User: How does a small helical binder grip a surface that mixes acidic side chains, exposed loop backbone and greasy helical patches? My target is a DUF1877 family protein from Micropruina.

Target sequence: MSFAVHFISAETAAAPHPLGDPVADLPDDEGDEDVEELTADEIAAWDGLHPRLVELLPAGAHDVSATPFARQLVHESTGMMVTWAHDDYEASVPFWSENATAELFDTLAAVTEAIEAATGRVGVDEISEARFLDHREQVQDTFAMMAAGFEQAMERQTVLGWLRSKFKR

Starting minibinder: MKLKEALRIVRKIYKSFPEYKSAEEFNEELAKVYDKFRKEEKNPNLKAKFLKNARRIGRIEMDEYFKSELEKKQ

Backbone model:
């Protein structure tokens, strides 16, 4: 279970429902989309951004994907991920109670600022559905509530067991 | 299995969250949908869309559940 900040155009971020419905807003047609690789410009933007991300995520940050379709950086101690697919960039954090700290949210804010600067996009988070950098305290408080509630409901499940079920195969 | 169908099944599993006996049982049901979609779908963009929207479904449904549980404690 993870929380994410999505990087979208300023026009989309200003719309009434900037993130949309994860089912209803998808096209009904399956499978006629071209496979979309990262463009040269997107790769260049990632290459420029990557050293800053590694600096912001010291000790345990490493790349878990470097394909024509995506780049992905993970910070193992927090589980923070930066994912870079064609026209689809995000920063995410697992709903762990250990992550409900000012220090983690300062790091996420710094990562968000770096990606906004590199892309000209707005980081919109899934909790506020508005610009994360303008709603950090509300988002942190809600995140803490959800992480505690998730821990209570799932107390027999370790984070590793949950992650293995997501990535089995 | 089509993307929207797979996501509707994911949503149904999350909405049934209180009916599961354990996190392991819940995760096994999710894994069935993930594994079936991953095995049948060859387009990596659609696989990526599935993973992102399935995560968003989970956040949305669990947020509604926890908000409802907190209201009962007031």

Expert: It needs suitable chemistry for each part. In this 74-residue binder, the first and third helices offer basic residues to the target's acids and loop backbone, and nonpolar residues to its greasy patches. All structures and binding outcomes here are computed, not measured.

User: I need a binder at least as good as the start. Does R38L + D63Y clear that bar?

Expert: Yes, it is predicted to surpass it, and both mutations carry forward. On the binder's third helix, D63 touches target M146, whereas Y63 spreads over T142, M145 and M146. An aromatic ring plausibly suits those methionines better than a carboxylate. Binder position 38, on the second helix, has no lasting target contact either way, but neither mutation can be credited alone.

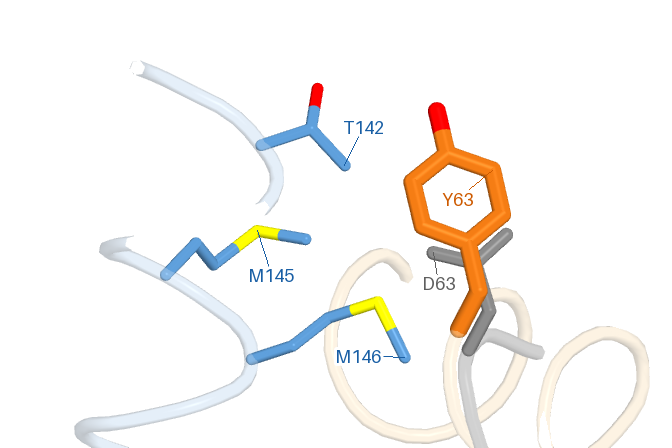
D63Y beside target T142, M145 and M146, with the old side chain gray, the new one orange and target residues blue. Each close-up shows one of several predicted models, with close polar atoms joined by dashes; the text follows the consensus of the predictions, so the two can differ.

User: Quick check on F66N: gain, loss or wash?

Expert: A predicted wash, so F66 stays. This third-helix ring covers target M146, G149 and F150, while asparagine reaches only G149. Full coverage appears dispensable.

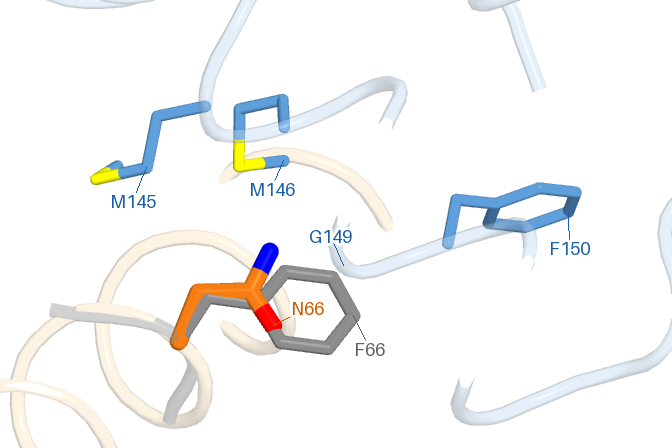
F66N with target M145, M146, G149 and F150.

User: True or false: F66V would outperform the best design so far.

Expert: False, the two are expected to tie, and F66 remains. Valine keeps target G149 and F150 but gives up M146, again suggesting that the ring is optional.

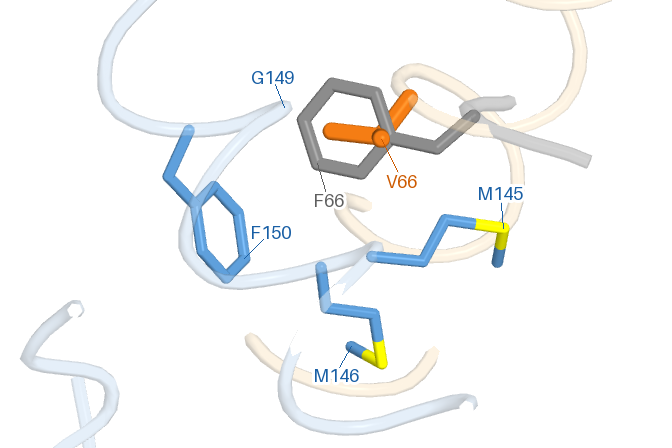
F66V beside target M145, M146, G149 and F150.

User: Does L7F + R56K at least match the best design so far?

Expert: No, it is predicted to fall far short. The binder's first-helix L7 grazes target P22, V23 and L26. Its third-helix R56 hydrogen-bonds to the backbone of target L19 and G20 and rests against L19 and P22. The variant cannot be placed reliably, so the contacts cannot show which mutation is responsible.

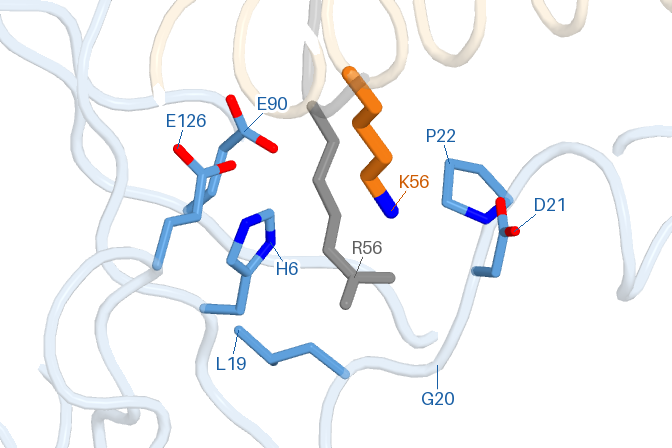
R56K with target H6, L19, G20, D21, P22, E90 and E126.

User: Is K52H a gain, a loss or a wash?

Expert: A computed wash, so K52 stays. This third-helix lysine forms a salt bridge with target D88, while histidine only brushes H6, D88 and E90. Binder R55 also loses its bridge to target E90, suggesting that neither charge pair is decisive.

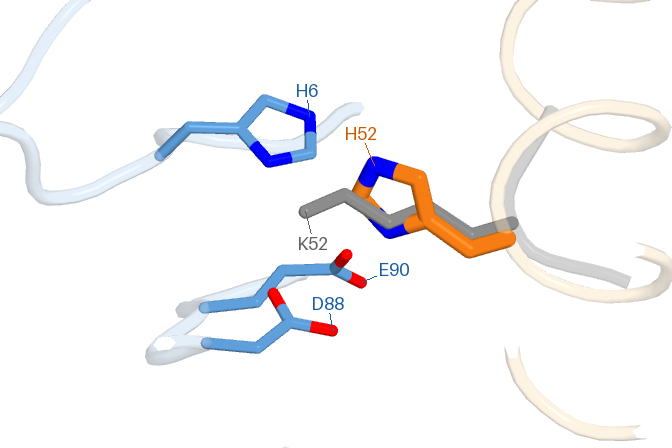
K52H near target H6, D88 and E90.

User: True or false: F26L would beat the best design so far.

Expert: False, the prediction is a tie, and F26 stays. Neither side chain at this second-helix position steadily touches the target, which may explain the indifference.

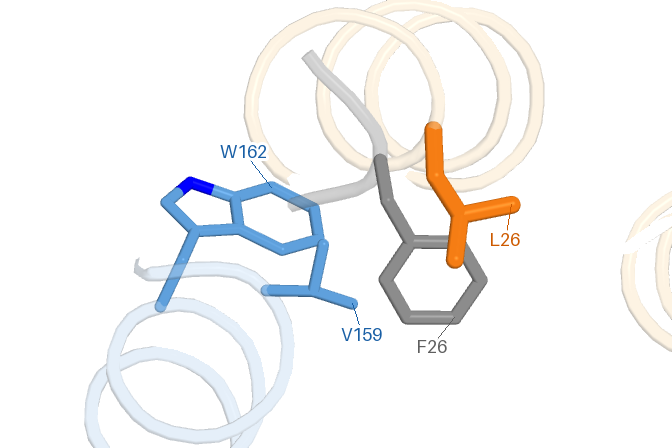
F26L with target V159 and W162.

User: I need to equal the best design so far. Does L3K manage that?

Expert: No, its predicted binding is worse. L3, on the binder's first helix, lies against target L26, and the lysine variant has no dependable docking position. A charge may be unwelcome beside that leucine, though this is an inference.

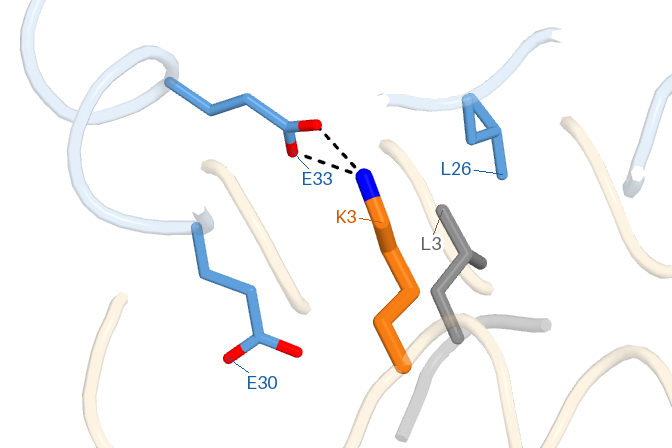
L3K near target L26, E30 and E33.

User: And L3V + F66L: gain, loss or wash?

Expert: A wash in the predictions, so neither is kept. Binder V3 trades contact with target L26 for a glancing touch on E30, while binder L66 retains target M146, G149 and F150. Losing the L26 contact therefore seems insufficient to explain the L3K result.

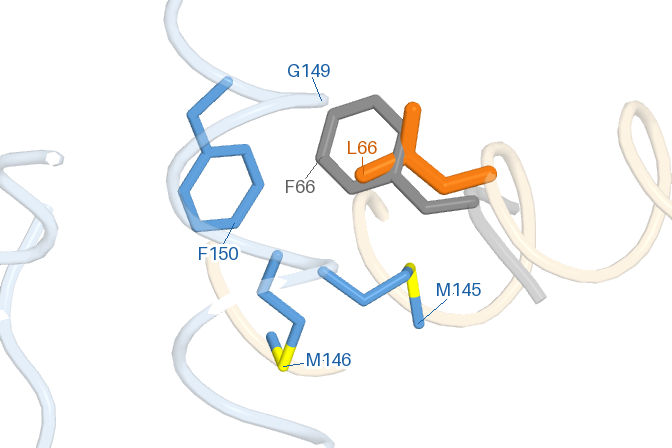
F66L beside target M145, M146, G149 and F150.

User: True or false: N45T would outperform the best design so far.

Expert: True, it is predicted to bind better, and it carries forward. Near the start of the binder's third helix, N45 hydrogen-bonds to the backbone of target D34. T45 instead bonds to the backbone of target E36 and nestles against that residue. Threonine's hydroxyl and methyl probably let it do both jobs. Binder N43 and K49 also gain contacts with target E33, and binder Y63 with target I127.

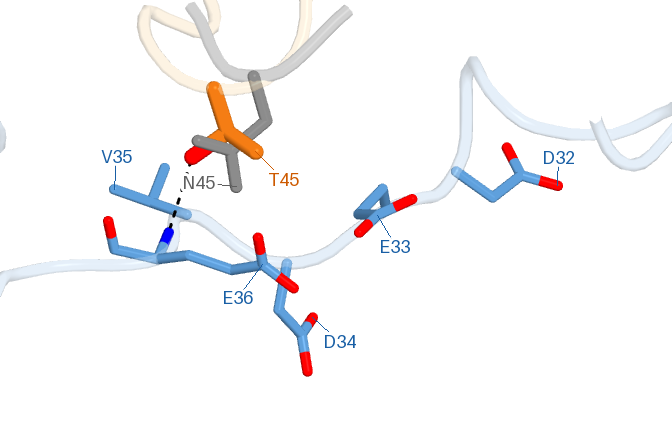
N45T along target D32, E33, D34, V35 and E36.

User: Does R55H clear the bar set by that design?

Expert: Yes, it is expected to match it, though R55 stays. The third-helix arginine's salt bridge to target E90 gives way to faint contact with target M1. That bridge again looks expendable.

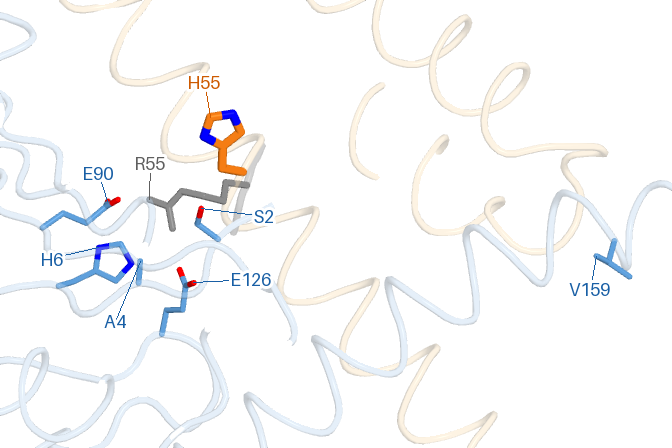
R55H with target S2, A4, H6, E90, E126 and V159.

User: Quick check on T45V: gain, loss or wash?

Expert: A predicted loss, so T45 stays. Valine has threonine's shape without its hydroxyl. It leans on target V35 and forfeits both the hydrogen bond and the packing with E36, suggesting that shape alone is not enough here.

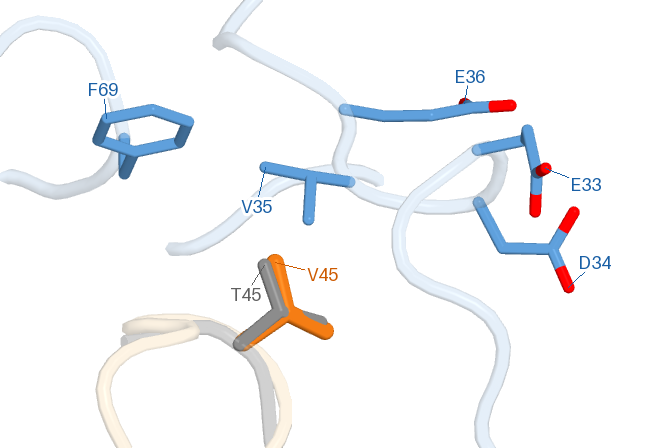
T45V beside target E33, D34, V35, E36 and F69.

User: True or false: L38Y + R56K would beat the best design so far.

Expert: False, it is predicted to underperform badly. Binder L38 has no persistent target contact, whereas binder R56 holds the target loop at L19, G20 and P22. No trustworthy arrangement emerges for the variant. Suspicion falls on R56K, shared with the earlier steep drop, but neither pair isolates it.

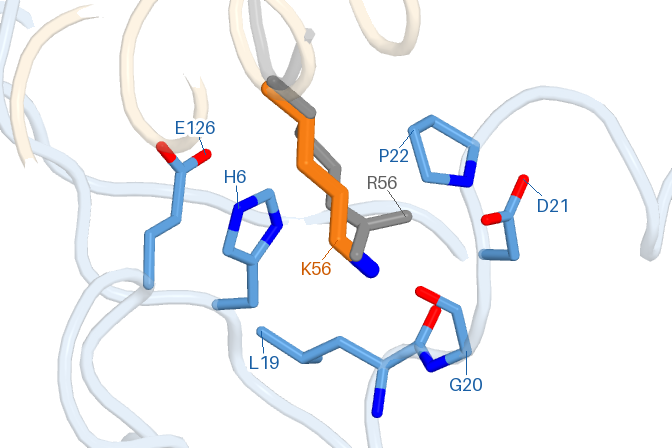
R56K laid onto the earlier design's pose, with target H6, L19, G20, D21, P22 and E126.

User: Is R56V + L70G at least as good as the best design so far?

Expert: No, its computed binding is far worse. Valine's side chain cannot supply R56's hydrogen bonds. Glycine removes the binder side chain that meets target M145 and may loosen the third helix. Either could matter, and the modelled complex is too uncertain to separate them.

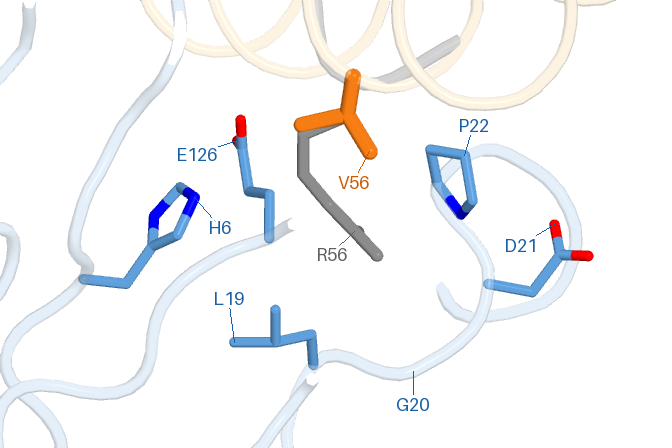
R56V with target H6, L19, G20, D21, P22 and E126.

User: R56K by itself: gain, loss or wash?

Expert: A predicted loss, though milder than in either pairing, so R56 stays. Lysine keeps the backbone bonds to target L19 and G20 and the packing against L19 and P22, while binder Y63 loses target I127. The local contacts do not explain the drop, but arginine's broad, flat guanidinium may fit this loop better.

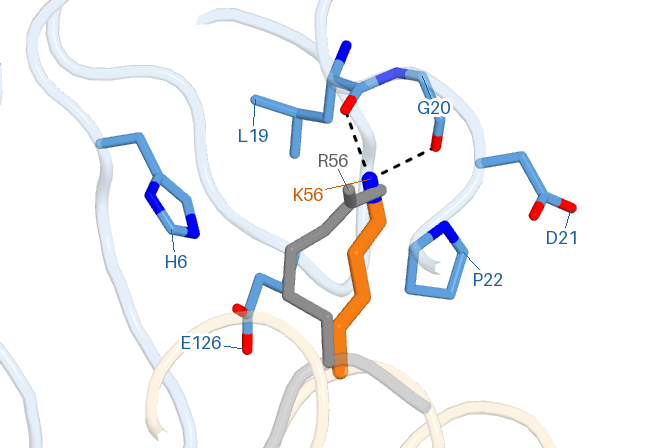
R56K beside target H6, L19, G20, D21, P22 and E126.

User: True or false: R59T would outperform the best design so far.

Expert: True, by a large predicted margin, and it is kept. Midway along the binder's third helix, R59 lies against target E126 and forms a salt bridge with it. T59 hydrogen-bonds to target E126 and the S2 backbone, and fits against F95, E126 and I127. Binder R55 also gains contact with target S2. A compact side chain offering both hydrogen bonding and nonpolar surface seems to suit this spot better than a long, charged one.

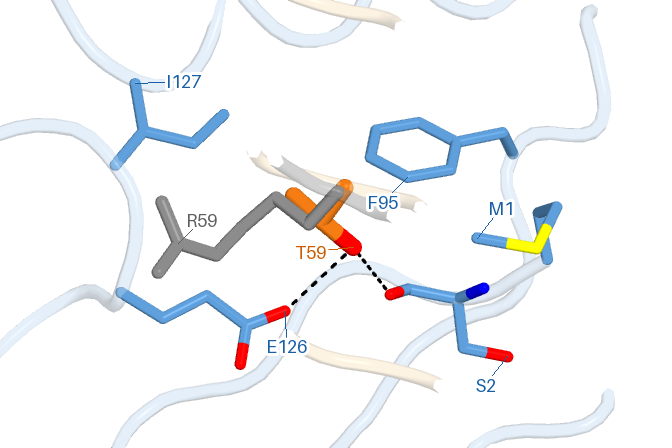
R59T among target M1, S2, F95, E126 and I127.

User: Which design ranks highest overall, and what does this target want?

Expert: R38L + N45T + R59T + D63Y, which is predicted to bind far better than the start.

Its sequence: MKLKEALRIVRKIYKSFPEYKSAEEFNEELAKVYDKFLKEEKNPTLKAKFLKNARRIGTIEMYEYFKSELEKKQ

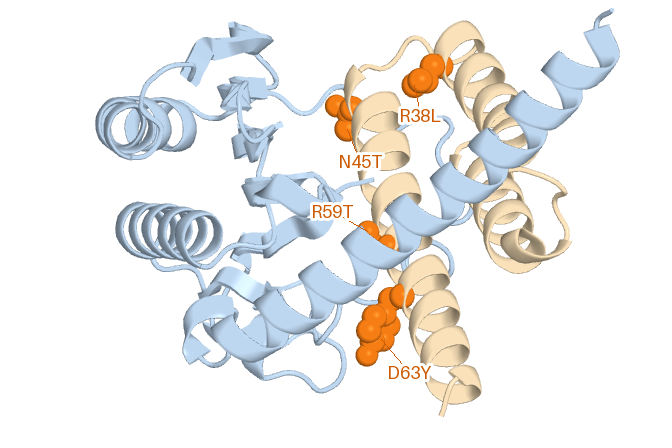
The whole final complex, with the target pale blue, the binder pale orange and side chains that differ from the start as orange spheres.

The predictions favor side chains that hydrogen-bond to the target's backbone while packing closely: threonine at binder positions 45 and 59, and arginine at 56. Tyrosine at 63 appears to suit the target's methionine patch, though its benefit is not separated from that of R38L. Binder K4 and R11 pair with target D28 and D21, but their importance is untested. Binder positions 26, 52, 55 and 66 tolerate the substitutions tried, so not every salt bridge or nonpolar contact seems necessary. The predictions argue against lysine at binder position 3, removing the hydroxyl at 45, replacing arginine at 56 even with lysine, and keeping arginine at 59 merely for its salt bridge.